The target was tRNA-2-methylthio-N(6)-dimethylallyladenosine synthase from Pseudomonadota, represented by this sequence: MPKLVSHLHLPVQHGSDRILMAMKRGYTVLEYKSIVRRLRAIRPQLSLSTDFIVGFPGETDDDHAKTMKLIDEVQYDTSFSFIFSPRPGTPAATLHDDTPRDVKLARLQQLQAAIEAHAAKISESMVGTVQRILVERSARKDPNELAGRTENNRVVNFPAPQASHARLLGQMVDVEIVHAYPHSLRGELALTPASTH

The starting binder was a nanobody, numbered sequentially along its chain: EVQLVESGGGLVQPGGSLRLSCAASGRTSSVLRMGWFRQAPGKGRELVASILTLIDRPYYPDSVEGRFTISRDNAKRMVYLQMNSLRAEDTAVYYCAAGRGLSPLDGSLYWGQGTQVTVSS

Computed backbone of the complex, before any changes:
């Protein structure tokens, strides 16, 4: 894997093997973590996103705790997480499900909060670093700013003279991260180049 | 971006054996699972075997347990399906598939054109 991407969507669905087997996913949590470990041996700061299903029929608090443990172990950047909704006519639609909706919602909220906390921690750790970004567009609010993306798929807004915008669009530039926000970063063009990719 | 080409299909007698091959080319570095599906006339595609490429972990549905074996030759970018003790109900078009996800049943799959396997006297 010598040319591993810096961001990868790698759905796991659940942190409990019992639930994964009931979902017929064809892998275990240990196998999933082994794959994550191999990918991160090649690219140690690989940014991961995933899918989670909460409230699959028969899910217990212990099963949910295993999902929360997996989140902490892998440290995902984002997730696409949903409460289970069976499609009519599928085998899952016939499964018995006694879990109240309020319990499922609480599990989803806890999961989403944990993912957001990990993402924020990663973003804060980037403050003071120089990041190589692909400049994609002008910033929506400020004609004196450009926006681009880091290798781990974070949006970075940075000031640039308007005369330079046409030259910088589509280019890789080095930006020092000066602030982290919930869903974006703010930076300034760097005097010292970032590491080569 | 991934191209898959199957070979090795044909006519075989009941109880016989056949080995299918799948050559992968293109941007295969992002492929995390490869597998074989089959489709009998008038039926949907059905998973036969799959393998997690990074850890070489096979998975088989109950319908083929013990008779089929999936394997890889990473250096040649090849995936194989060894089929033993063939039965008339194994008659189908067999498709090689590759995916960027870990589940054989989800996500976007790249497909080969298929190879016909016919089990008949």

The site combined helical target residues (E31, Y32, S34, I35, R38, L39) with loop residues (L10, K24, R25, G26, Y27). The nanobody met it mainly through its CDR2 and CDR3 loops. All structures and outcomes here were computed predictions about the interface, not measurements. Each candidate was built from the best design so far, called the parent.

The first candidate swapped V to I at position 31 in CDR1 and R to K at position 57 in CDR2. Binder V31 had no steady contact, while R57 formed a salt bridge with target E31. As a result of the swaps, predicted affinity was gained. Lysine kept the bridge and isoleucine stayed off the target, so the contacts did not explain the gain. This candidate became the parent.

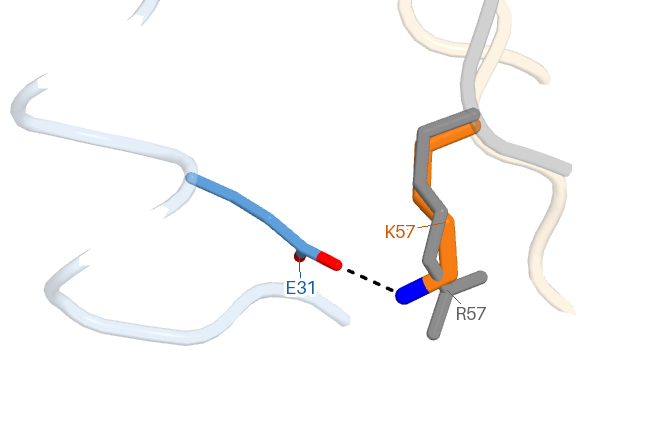
R to K at position 57 beside target E31, with the old side chain gray, the new orange and the target blue. Only one of the repeated predictions is pictured each time, with dashes for its possible hydrogen bonds; the text counts only contacts that most of the models share.

Next came R to Y at position 27 in CDR1, which had no steady contact, and D to G at position 106 in CDR3, which bridged to target R25. The model expected binding to fall sharply. The bridge vanished, as did the hold of binder S103 on R25, suggesting that the aspartate also steadied its loop.

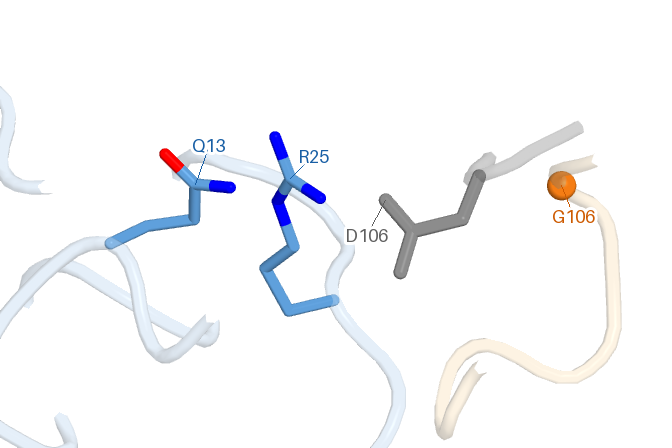
D to G at position 106, with target Q13 and R25.

The third candidate swapped L to E at position 105, which rested against target K24, and D to N at position 106, the partner of target R25. The prediction was a less potent binder. Neither new residue made steady contact. Asparagine resembles aspartate but lacks its charge, and the added glutamate apparently could not stand in.

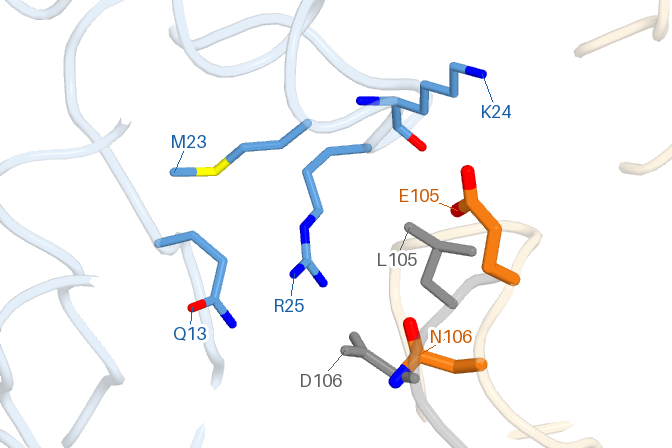
L to E at position 105 and D to N at position 106, with target K24 and R25.

T to V at position 53 in CDR2 and G to P at position 107 in CDR3 changed residues without steady target contacts. In the model, the pair likely favored complex formation. Neither gained a contact, and binder L52 eased away from target I35. Proline restricts the backbone and valine is less polar than threonine, so the benefit may have come through loop shape. This candidate became the parent.

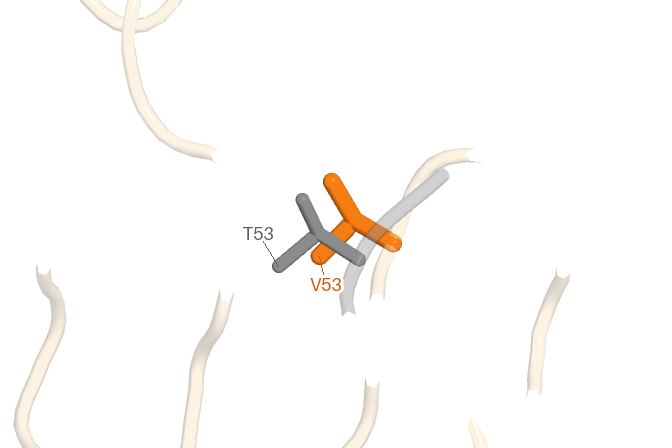
T to V at position 53, with no target residue near enough to draw.

The fifth candidate swapped S to D at position 103 and L to M at position 109, both in CDR3. The serine lay against target R25 and hydrogen-bonded to its backbone; the leucine had no steady contact. Predicted engagement of the target waned. Aspartate stayed against R25 but bonded to the backbone of target G26 instead, while methionine found no partner. An acid beside an arginine did not guarantee a salt bridge.

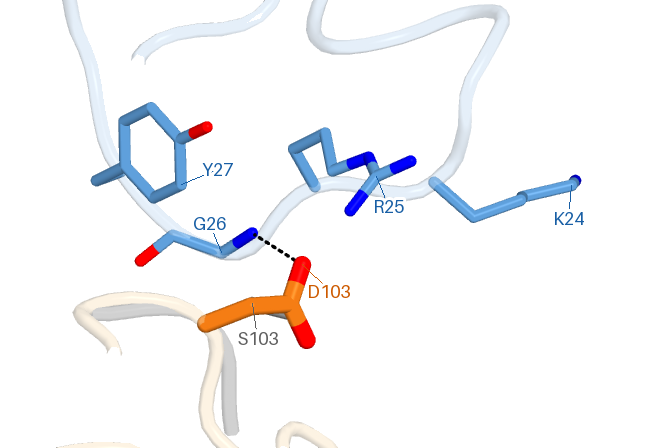
S to D at position 103, with target R25 and G26.

R to L at position 27, off the interface, was then paired with S to N at position 103, which bonded to the target R25 backbone. Against the parent, this variant lost on predicted affinity. Leucine only grazed target P2, and asparagine only grazed target R25 and Y27. The salt bridge from binder D106 also disappeared, perhaps because the larger amide displaced the loop.

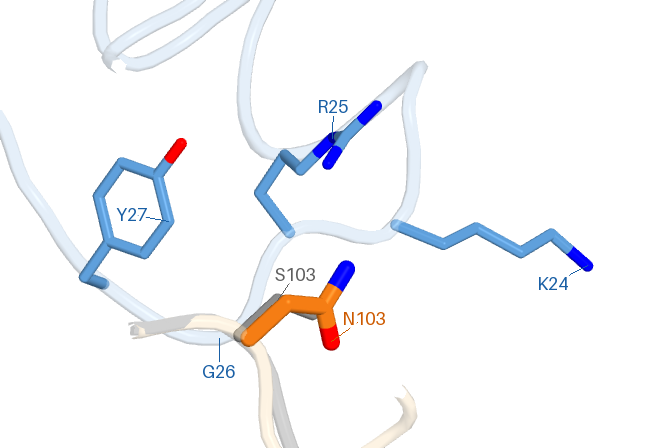
S to N at position 103, with target K24 through Y27.

The seventh candidate combined L to R at position 52, which brushed target I35, with S to N at position 103, again replacing a partner of target R25. Much predicted affinity was lost as a result. The binder could not be placed reliably, so its new contacts were unknown. A charge beside the nonpolar I35 may have added to the cost of removing serine.

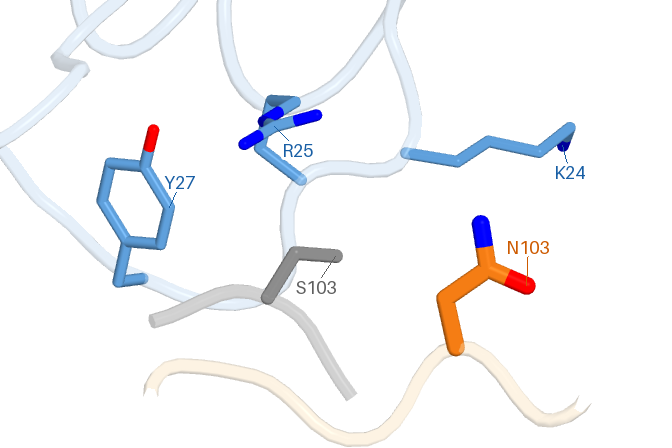
S to N at position 103, overlaid on the parent's pose, with target K24, R25 and Y27.

Next were I to K at position 55 and L to P at position 102. The CDR2 isoleucine lay against target E31, S34 and I35, and the CDR3 leucine nestled among target L10, Y27, Y32 and I35. For this pair, the model expected binding to fall steeply. No dependable arrangement emerged. Proline probably could not fill the leucine's space, and lysine brought charge to a partly nonpolar surface.

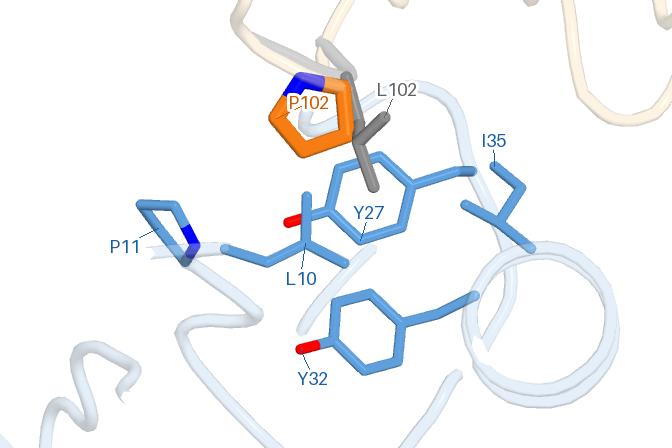
L to P at position 102, overlaid on the parent's pose, with target L10, Y27, Y32 and I35.

The ninth candidate swapped L to Y at position 52, lightly touching target I35, and D to E at position 106, bridged to target R25. The swaps were predicted to render the binder far less potent. Its placement was uncertain. Glutamate preserved the charge, so its extra length, the tyrosine's bulk or both may have spoiled the fit.

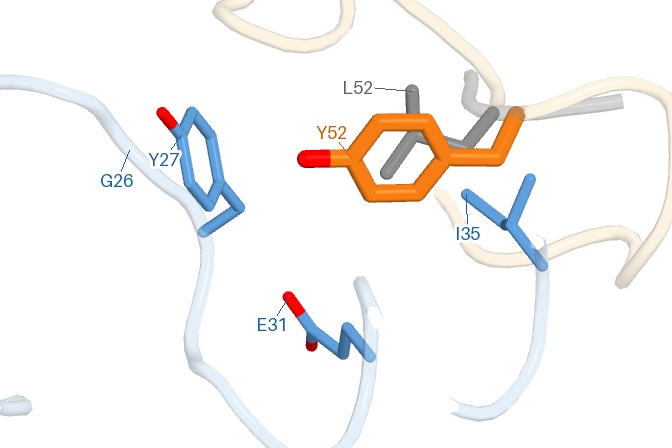
L to Y at position 52, with target E31 and I35.

P to S at position 104 came with L to V at position 105. The proline sat against target G26, and the leucine skimmed target K24. By the calculation, these swaps strongly disfavored complex formation. The binder shifted, leaving serine just brushing target R25 and valine without steady contact. The proline ring may have supplied both packing and a useful bend in CDR3.

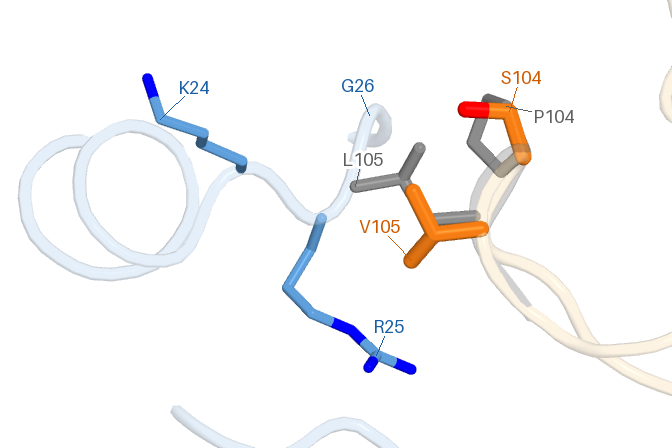
P to S at position 104 and L to V at position 105, with target K24, R25 and G26.

The eleventh candidate swapped R to W at position 27, which lacked steady contact, and K to Y at position 57. The lysine bridged to target E31 and hydrogen-bonded to the target G26 backbone. Modelled engagement waned greatly, and no trustworthy pose was found. Tyrosine cannot form that salt bridge, a plausible cause, although tryptophan may have contributed.

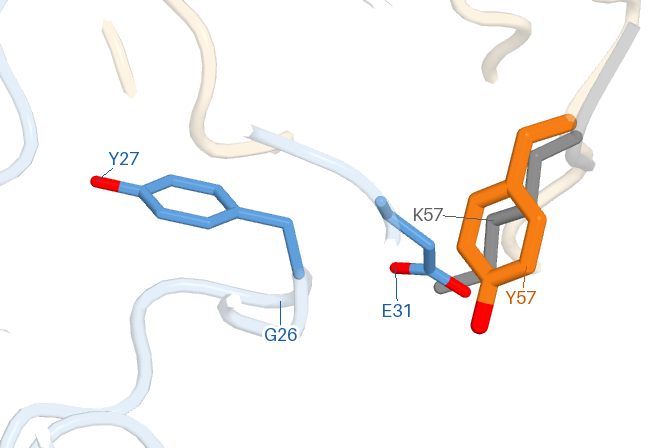
K to Y at position 57, overlaid on the parent's pose, with target G26, Y27 and E31.

V to P at position 53, off the interface, accompanied K to R at position 57, the partner of target E31 and G26. This variant roughly tied on predicted affinity with the parent, which was retained. Proline made no steady contact, and arginine kept the E31 bridge without the G26 bond. Positive charge seemed to matter more than which residue supplied it.

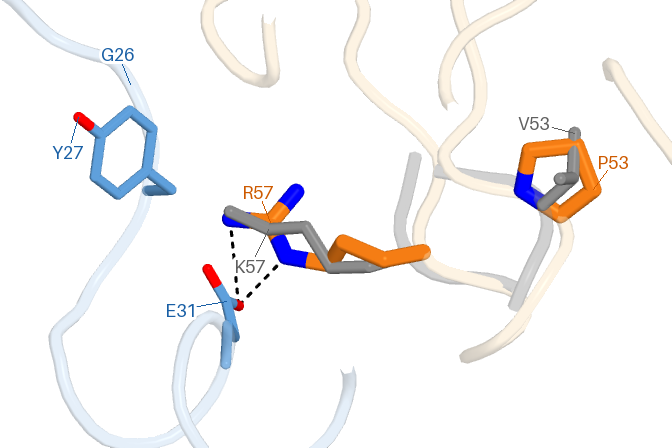
K to R at position 57 and V to P at position 53, with target G26, Y27 and E31.

The thirteenth candidate swapped L to E at position 54 and L to M at position 102. In CDR2, L54 leaned on target I35 and L39 and made a backbone hydrogen bond to target R38; binder L102 occupied the nonpolar patch around target Y32. The result was a large loss of predicted affinity, with no reliable pose. Despite the nearby arginine, glutamate probably suited the nonpolar helix face poorly, though methionine could also have been responsible.

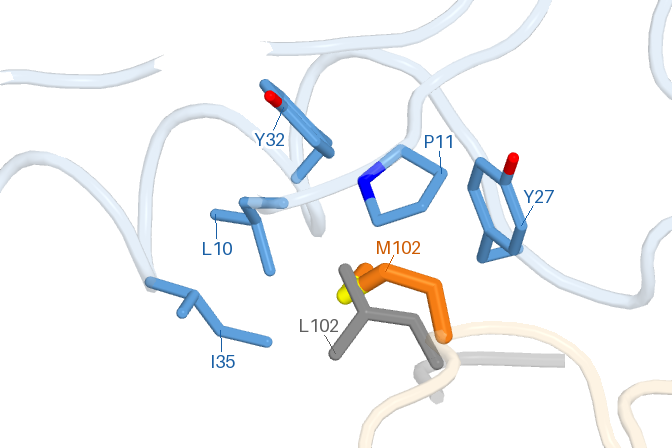
L to M at position 102, with target L10, Y27, Y32 and I35.

L to F at position 54, against target I35 and L39, was joined by S to G at position 103, bonded to target R25. The model expected binding to drop markedly. Phenylalanine kept the backbone bond and touched target R38 and L39, but left I35. Glycine lost the serine's bond and only skimmed target R25 and Y27. Both loops apparently loosened their hold.

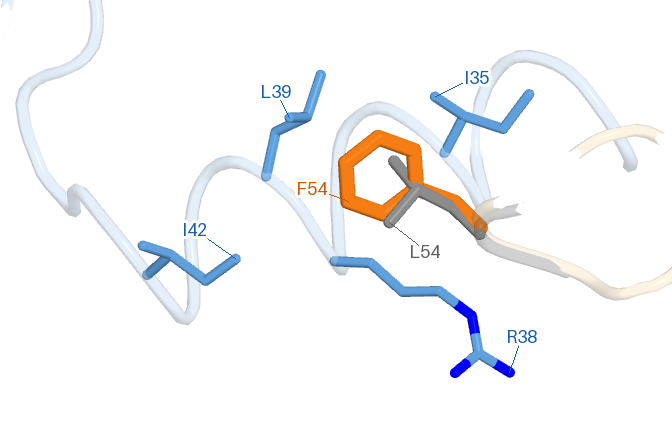
L to F at position 54, with target I35, R38 and L39.

The fifteenth candidate combined L to F at position 54 with L to M at position 102, replacing leucines that both touched target I35. The prediction was a much less potent binder. Yet phenylalanine reached target I35, R38 and L39, and methionine retained all its predecessor's partners. The backbone bond to R38 was gone, as was the contact of binder P104 with target G26, suggesting that shape mattered beyond nonpolar character.

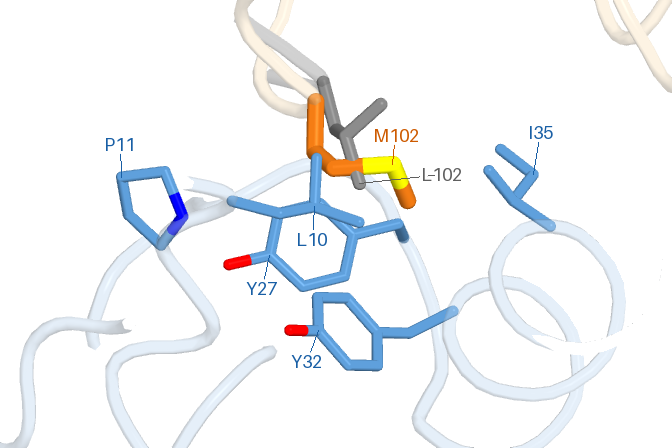
L to M at position 102, among target L10, Y27, Y32 and I35.

L to I at position 54, on the target helix, was tried with L to R at position 102, beside target L10, Y27, Y32 and I35. In the model, the pair heavily disfavored complex formation, and the pose was unresolved. Burying arginine's charge in that patch was a likely penalty, though the effect of isoleucine's different branching could not be separated.

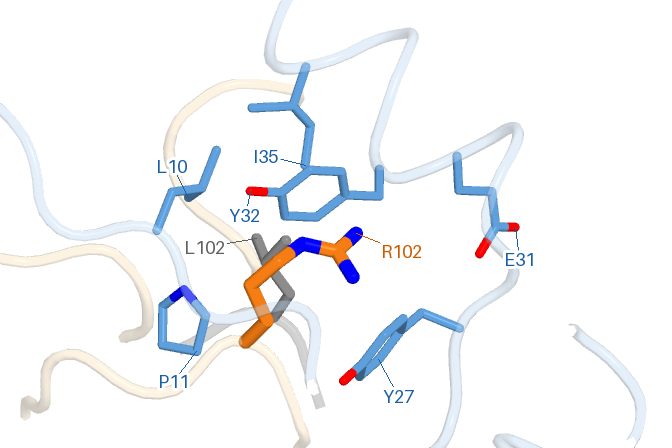
L to R at position 102, with target Y27, E31, Y32 and I35.

The seventeenth candidate swapped L to F at position 54 and L to Y at position 102, again changing the leucines against target I35. Predicted engagement waned severely. With no credible pose, the contacts offered no explanation, but the aromatic rings may have been too bulky for the spaces leucine had filled.

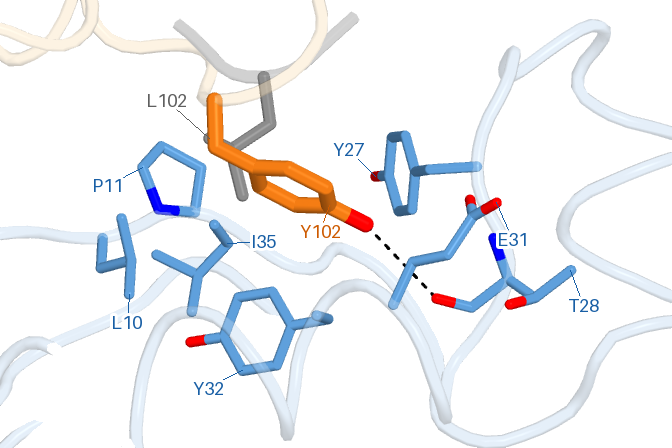
L to Y at position 102, with target L10, Y27, Y32 and I35.

The best design was therefore the fourth candidate, carrying V to I at position 31, T to V at position 53, R to K at position 57 and G to P at position 107. It was predicted to bind far better than the start, with moderate confidence in its interface. Its sequence was: EVQLVESGGGLVQPGGSLRLSCAASGRTSSILRMGWFRQAPGKGRELVASILVLIDKPYYPDSVEGRFTISRDNAKRMVYLQMNSLRAEDTAVYYCAAGRGLSPLDPSLYWGQGTQVTVSS

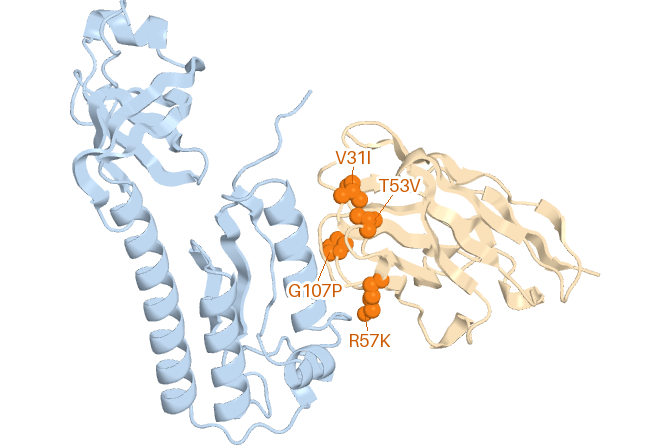
The final complex, with the target pale blue, the binder pale orange and the side chains changed from the start as orange spheres.

The predictions favored a binder with aliphatic side chains against the target's nonpolar surface: L54 on I35 and L39, I55 on E31, S34 and I35, and L102 among L10, Y27, Y32 and I35. Around these, they favored lysine or arginine at position 57 for target E31, aspartate at 106 for target R25, a small serine at 103 for the R25 backbone, and proline at 104 against target G26.

The changes to avoid were charges or aromatic rings at binder positions 52, 54 and 102, loss of either salt bridge, and reshaping of CDR3 from 102 to 106. Because swaps came in pairs, these individual preferences remained inferences. The predicted gains came from keeping the main contact chemistry while altering residues that made no steady contact with the target.